User: The target is DUF4304 domain-containing protein.

Target sequence: MTKRNLKLIFEEIAFEYGFKKHRYMYIKEYDKFLFKISLQNILESNEYRFNCYFLIKAMNTKISLDSFLTADITGHEKFITDNGELEIIKLQDYTEEELSKIIRNSIDKLMQIIETGGITGYLKAKPEMISTIPMRSKEYLEREKVIERQIS

Starting minibinder sequence: GLRKARRLLKKRFREAIAESSMDLLTEALDYTLDEINSAIDDLADEGSDDAKEAIAFLESEPAKIPRDPIAFLAHSQAYLAEYGNQPDD

Structure prediction before any mutation:
């Protein structure tokens, strides 16, 4: 199994879910936000992370949205494997068929959350992420009642 | 060849300086390393004199990619300040 083949598997599955490739990542547009996923090869290793990002249209100019140079919410997703959920997978641990299944199951689970509940659904599924959201984004999300306002 | 290698580096460094968060910059570094290493492998398989010249350039000190995200950003800025307005040929 090669790194190139893994990237192609990820790309093919992302396209099935309606993503379009933009630079090195895959972006899907929703009414109020852009959603981005990527498969990150950690430095020059055989290790990979699964990432997602949100760019909120109301908070950004057209130039920022076109380039997707910022992220209002950042997520480090887990890979769904037969042995459980892992933040990092190693290329040498799996066959091509196993990797294809892992990628498909991982994207499918994430997209079920996003398609059902958008940003609200994502943060309800991962409430620990709220503390890592930049203040500008947090204030917007509180104003829109996506998250509860914090007094202090 | 060399023209393509120069275009590739400028593109990678321009995208690096446009990133606004450490997470995005770190991923840009990882992608840049993957893309440059793949380009070197493809050039080595080609084996022409032009390909060898392109490899020598990509492995030169000005073109070498720092493996630290902050150093990668600083290097991208310095490279573009020195070479960003020069033609690729």
């Amino acid at each position: 199994m090669t790194k190139r083949n893994l990237k192609l598997i990820f790309e093919e599955i992302a396209f099935e879910y309606g993503f379009k490739k933009h630079r090195y990542m895959y972006i899907k547009e929703y009414d109020k936000f852009l959603f981005k996923i990527s498969l990150q090869n950690i430095l020059e290793s055989n290790e990979y992370r699964f990432n997602c990002y949100f760019l909120i249209k109301a908070m950004n100019t057209k130039i920022s949205l076109d380039s997707f140079l910022t992220a209002d919410i950042t997520g480090h997703e887990k890979f769904i494997t037969d042995n459980g959920e892992l933040e990092i997978i190693k290329l040498q641990d799996y066959t091509e068929e196993e990797l294809s299944k892992i990628i498909r199951n991982s994207i499918d689970k994430l997209m079920q959350i996003i398609e059902t509940g958008g940003i609200t659904g994502y943060l309800k599924a991962k409430p620990e992420m709220i503390s890592t959201i930049p203040m500008r984004s947090k204030e917007y999300l509180e104003r829109e009642k996506v998250i509860e306002r914090q007094i202090s | 060849g060399l023209r393509k290698a120069r275009r590739l580096l400028k593109k990678r460094f321009r995208e690096a300086i446009a990133e606004s968060s450490m997470d995005l910059l770190t991923e840009a570094l990882d992608y840049t390393l993957d893309e440059i290493n793949s380009a070197i492998d493809d050039l080595a398989d080609e084996g022409s004199d032009d390909a060898k010249e392109a490899i020598a350039f990509l492995e030169s000190e000005p073109a070498k990619i720092p493996r630290d995200p902050i150093a990668f950003l600083a290097h991208s800025q310095a490279y573009l300040a020195e070479y960003g307005n020069q033609p690729d040929d």

Model: Every structure and outcome here is a computed prediction, not a laboratory measurement.

User: What's the likely effect of Leu24Trp with Asp41Glu, both in the binder's second helix?

Model: Likely a gain in binding, so this becomes the parent sequence. Leu24 rests against target Tyr53 and Thr70, whereas the larger tryptophan lies against Leu69 and Thr70. Glu41 only grazes target Arg4, but binder Asp42 and Asp45 gain salt bridges to that arginine. Either replacement could be responsible.

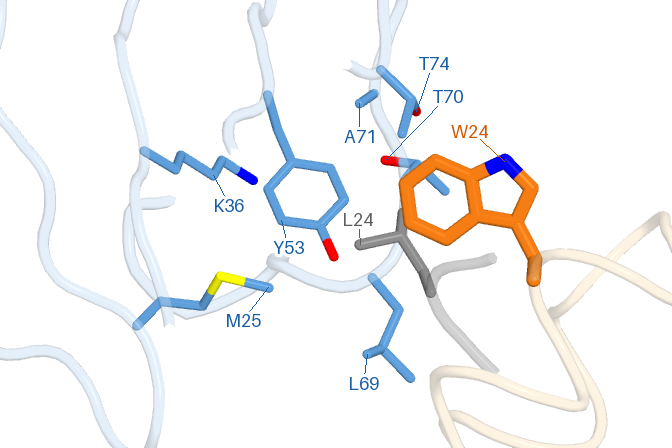
Leu24Trp near target Tyr53, Leu69 and Thr70, with the old side chain gray, the new one orange and target residues blue. These views use one predicted model apiece and draw its polar contacts as dashes; the discussion ignores those that don't recur across predictions.

User: Rate Ala16Leu, in the first helix: does it help, hurt or do neither?

Model: It is predicted to be neutral, and the parent sequence stays. Alanine has no steady target contact, and leucine only brushes target Leu69, probably burying too little surface to matter.

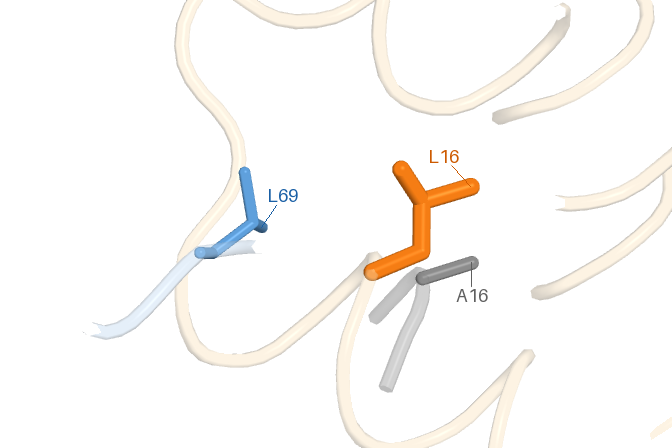
Ala16Leu beside target Leu69.

User: I need a binder at least as good as the parent sequence. Does Asp34Tyr, in the second helix, clear that bar?

Model: No, it is predicted to fall far short. Asp34 forms a salt bridge with target Lys7 and touches target Asn41. With tyrosine, the binder has no reliable placement, so lost charge and added bulk are only plausible causes.

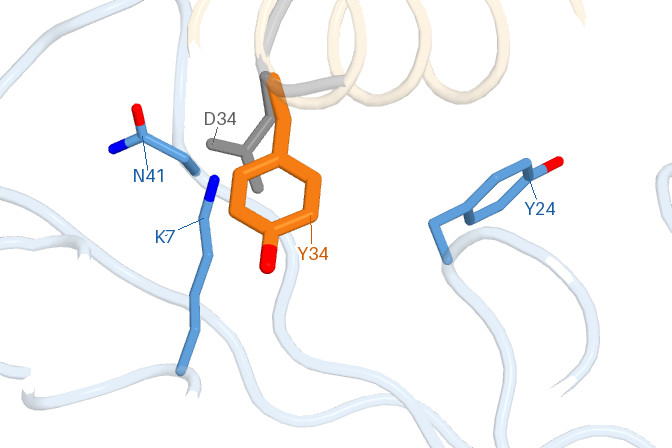
Asp34Tyr laid onto the parent's pose, near target Lys7 and Asn41.

User: Would Lys11Tyr in the first helix, with Glu27Tyr and Asp34Gln in the second, be a gain or a loss?

Model: A large predicted loss, with no dependable bound arrangement. In the parent sequence, Lys11 lies against target Arg23, Glu27 hydrogen-bonds to target Tyr53, and Asp34 pairs with target Lys7. Neutral glutamine cannot keep that salt bridge, though all three replacements may contribute.

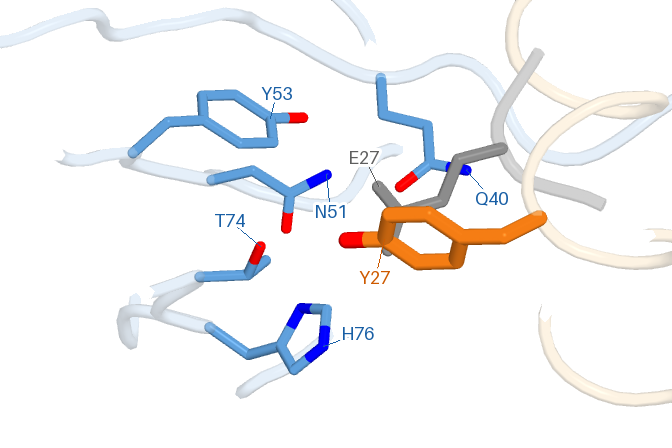
Glu27Tyr near target Gln40, Asn51 and Tyr53.

User: Is the Tyr31Gln design a stronger or weaker binder than the parent sequence?

Model: Much weaker, by prediction. From the second helix, Tyr31 nestles against target Tyr24, Met25, Ser38 and Gln40 and hydrogen-bonds to Asn51 and Tyr53. The glutamine design cannot be placed with confidence, suggesting that an amide is a poor substitute for a broad ring tipped with a hydroxyl.

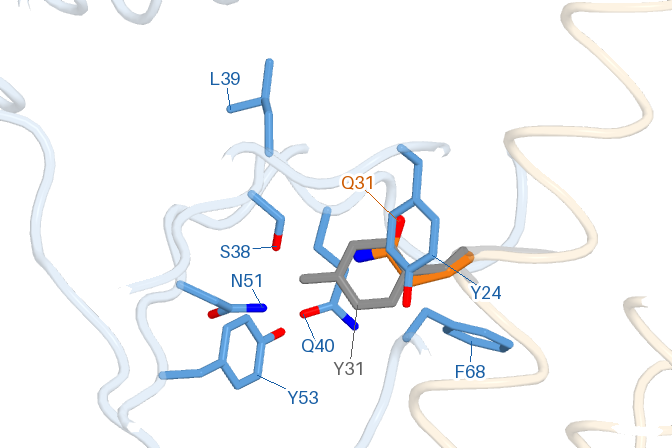
Tyr31Gln among target Tyr24, Ser38, Gln40, Asn51 and Tyr53.

User: What's the likely effect of Trp24Val with Asp34Tyr?

Model: Likely a large loss in binding. The design gives up the ring lying on target Leu69 and Thr70 and the charge facing target Lys7, and its new contacts are uncertain. Asp34Tyr does comparable harm alone, so valine's effect cannot be judged.

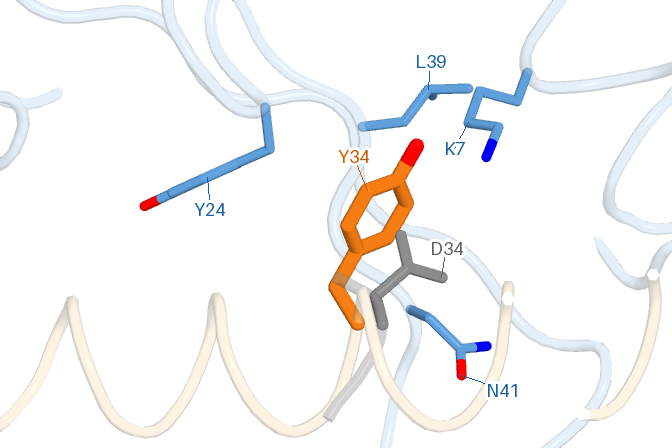
Asp34Tyr near target Lys7, Tyr24 and Asn41.

User: How would you rate Asp34Leu with Arg67Val?

Model: The pair is predicted to hurt badly, leaving no convincing complex. Asp34 and the loop residue Arg67 form salt bridges with target Lys7 and Glu44, respectively. Hydrophobic side chains can supply neither, which probably explains the drop.

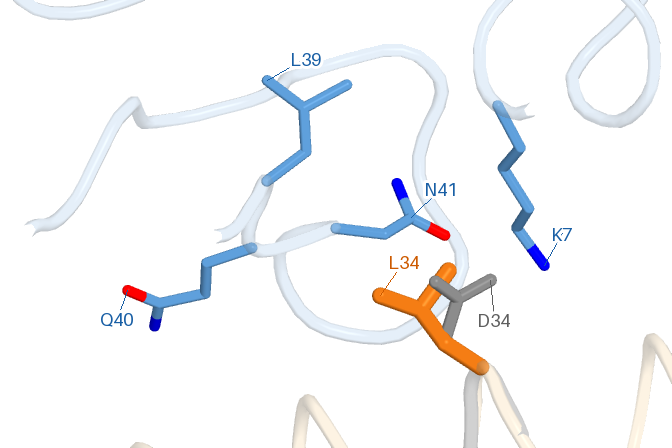
Asp34Leu laid onto the parent's pose, near target Lys7, Gln40 and Asn41.

User: Does Glu19Val, in the loop after the first helix, at least match the parent sequence?

Model: Yes, it is predicted to surpass it, and it is carried forward. Both side chains touch target Leu69, so the contacts alone don't explain the gain. Nonpolar valine may simply suit a leucine neighbour better than a carboxylate does.

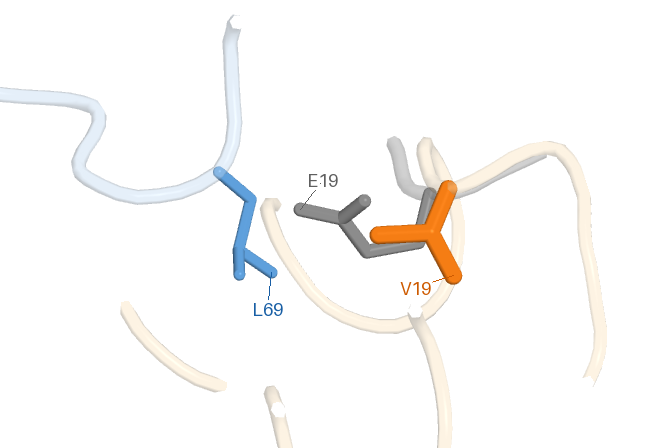
Glu19Val beside target Leu69.

User: Would Arg12Ile, in the first helix, be a gain or a loss?

Model: A predicted gain, giving a new parent sequence. Arg12 hydrogen-bonds to target Tyr24 and leans on it and Phe68, but sits near the like charge of target Arg23. Isoleucine merely skims that arginine. Binder Glu15 picks up the bond to target Tyr24, while binder Lys11 loses both its charge clash with Arg23 and a salt bridge to target Asp66. Reduced repulsion may outweigh the lost contacts.

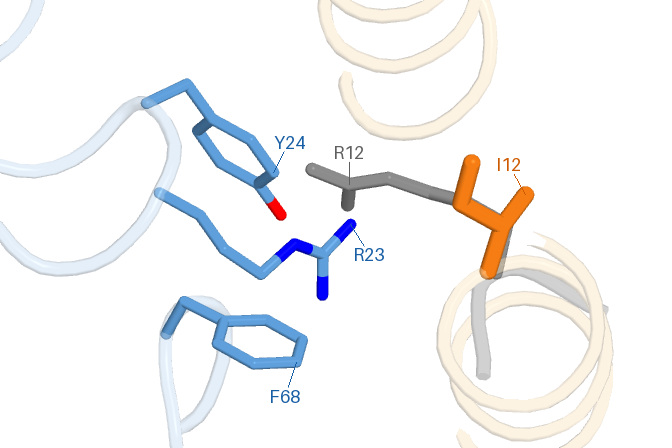
Arg12Ile near target Arg23, Tyr24 and Phe68.

User: Is the Glu27Gln design stronger or weaker than the parent sequence?

Model: Neither: it is predicted to be about on par and is not kept. Acid and amide both hydrogen-bond to target Tyr53, so the charge seems dispensable.

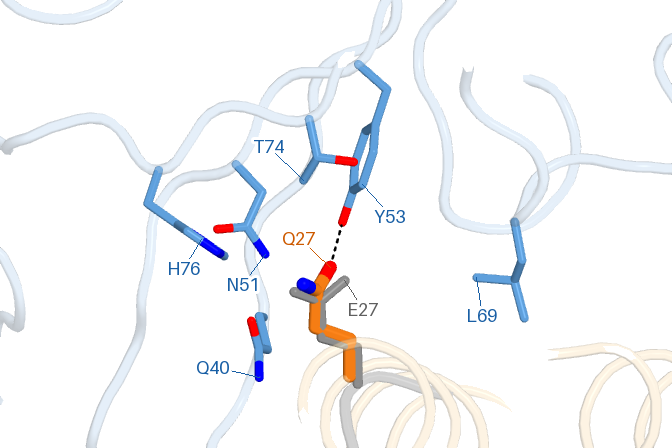
Glu27Gln near target Gln40, Asn51 and Tyr53.

User: What's the likely effect of Lys11Arg?

Model: Likely no real change, so the parent sequence stands. Lysine hardly reaches target Arg23. Arginine makes fuller contact but brings two positive charges together, and these effects may cancel.

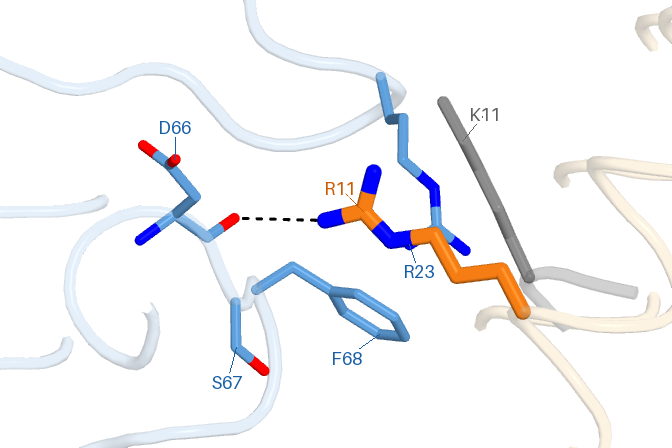
Lys11Arg near target Arg23, Asp66 and Phe68.

User: Rate Trp24Leu and Glu27Gln combined with Pro62Lys, in the third helix.

Model: Together they are predicted to help, and all three enter the parent sequence. Pro62 has no steady target contact, whereas lysine forms a salt bridge with target Glu44. Gln27 keeps the hydrogen bond to target Tyr53 and now also rests against it and Gln40. Trp24 covers target Leu69, Thr70 and Ala71, while the restored leucine makes only glancing contacts. Binder Asp23 also gains a hydrogen bond to target His76. The new salt bridge is an appealing explanation, but no design isolates it.

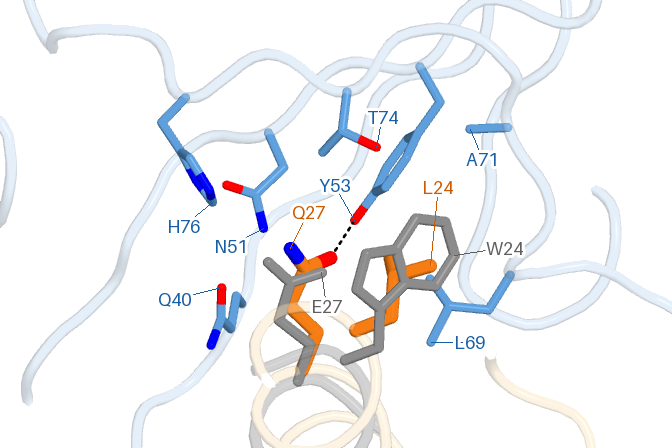
Glu27Gln and Trp24Leu near target Gln40, Tyr53, Leu69 and His76.

User: Does a design with Lys11Arg, Tyr31Gln and Glu41Leu clear the bar set by this parent sequence?

Model: No, it is predicted to fall short. Gln31 touches target Tyr24 and Phe68 but lacks tyrosine's hydrogen bonds to target Asn51 and Tyr53. Arg11 brings its charge close to target Arg23, and Leu41, like glutamate, scarcely meets target Arg4. Given its effect alone, Tyr31Gln is the likeliest cause.

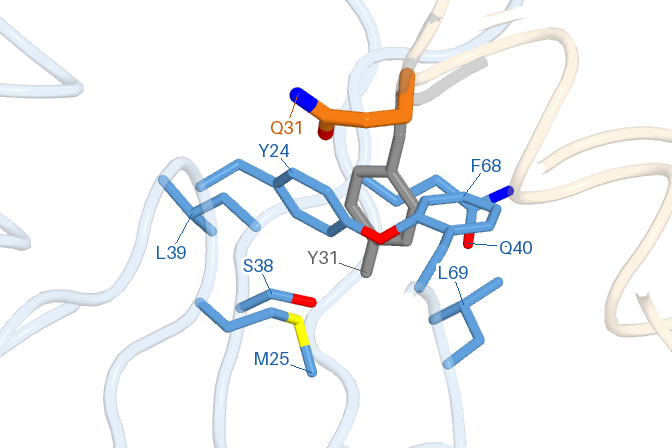
Tyr31Gln near target Tyr24, Gln40 and Phe68.

User: Would Glu15Asp, Asp30Pro and Tyr31Trp together be a gain or a loss?

Model: A large predicted loss. In the first helix, the shorter Asp15 keeps the salt bridge to target Arg23 but drops the hydrogen bond to target Tyr24. Asp30 hydrogen-bonds to target Gln40 and the backbone of Leu43; proline does neither and may distort the second helix. Trp31 still contacts target Tyr24 and Leu69 but loses tyrosine's hydrogen bonds. Contacts with target Leu43 and Glu44 also thin out elsewhere, and the blame cannot be apportioned.

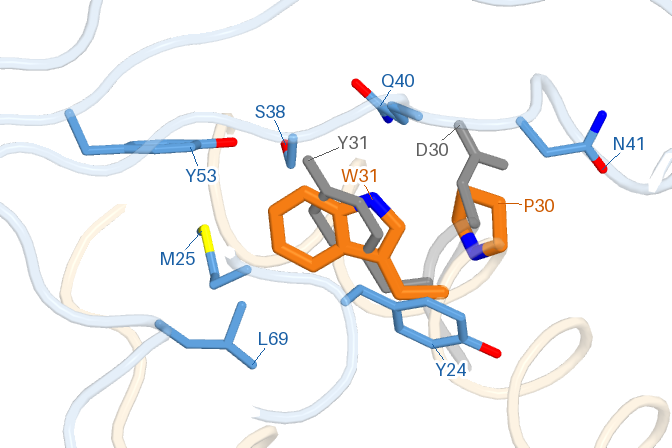
Tyr31Trp and Asp30Pro near target Tyr24, Gln40, Asn41 and Tyr53.

User: Is the Lys11Phe design stronger or weaker than the parent sequence?

Model: Its predicted binding is about equal, so lysine stays. Both side chains lie against target Arg23, and the ring also reaches target Phe68. However, binder Glu15 and Glu35 lose their salt bridges to Arg23, perhaps offsetting the added packing.

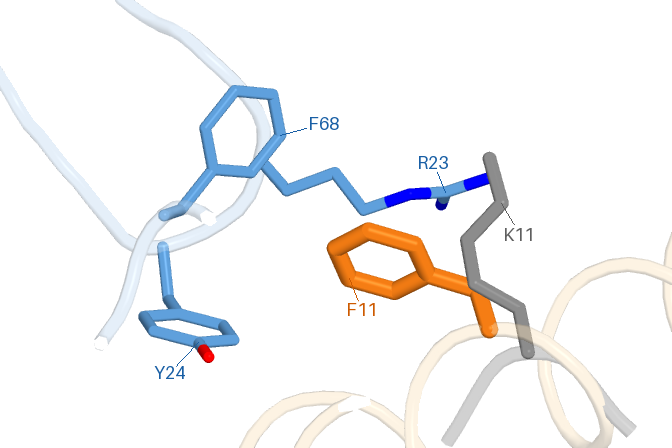
Lys11Phe near target Arg23, Tyr24 and Phe68.

User: What's the likely effect of Ser21Asn, Asp23Glu and Tyr31Gln?

Model: Likely a loss in binding. Loop position 21 makes no lasting target contact either way, and Glu23, in the second helix, preserves aspartate's hydrogen bond to target His76. Of tyrosine's partners, Gln31 retains only target Tyr24, again pointing to the missing ring and hydroxyl.

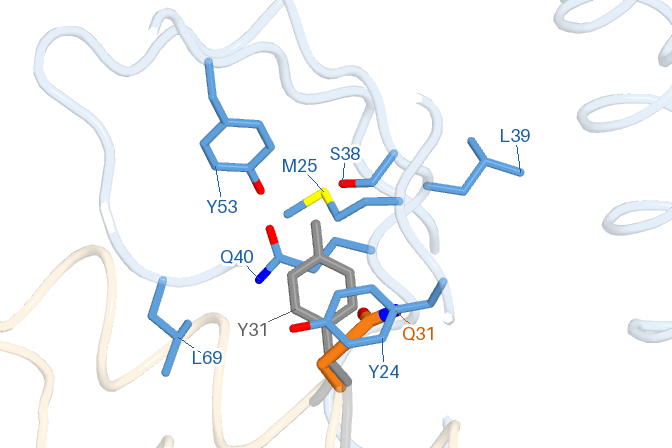
Tyr31Gln near target Tyr24, Ser38, Gln40 and Tyr53.

User: Which design is best overall?

Model: The one carrying Arg12Ile, Glu19Val, Glu27Gln, Asp41Glu and Pro62Lys, with position 24 back at leucine. It is predicted to bind far better than the start, through a confidently modelled interface.

Final sequence: GLRKARRLLKKIFREAIAVSSMDLLTQALDYTLDEINSAIEDLADEGSDDAKEAIAFLESEKAKIPRDPIAFLAHSQAYLAEYGNQPDD

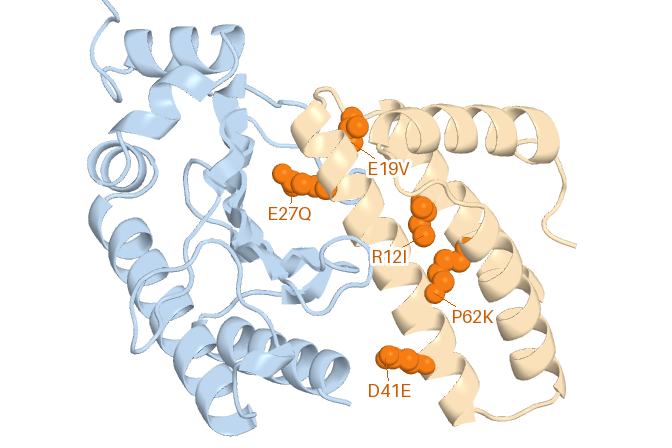
The final complex, with the target pale blue, the binder pale orange and side chains that differ from the start as orange spheres.

User: What does this target want from a binder?

Model: The predictions favor an interface built on the binder's second helix. The clearest preferences are tyrosine at 31, combining ring packing with hydrogen bonds to target Asn51 and Tyr53, and aspartate at 34, facing target Lys7. Binder Asp30 also looks valuable, though it is never replaced alone. Position 27 accepts an acid or an amide that bonds to target Tyr53, while binder Leu29 and Leu33 cover target Leu43.

Around this core, the favored designs match their neighbours' chemistry: acids at 42 and 45 for target Arg4, positive side chains at 62 and 67 for target Glu44, valine at 19 beside target Leu69, and uncharged isoleucine at 12 near target Arg23. Positions 11 and 16 tolerate the single replacements tried without benefiting. The predictions argue against replacing binder Tyr31 or Asp34, keeping arginine at 12 and, more tentatively, putting proline in the second helix.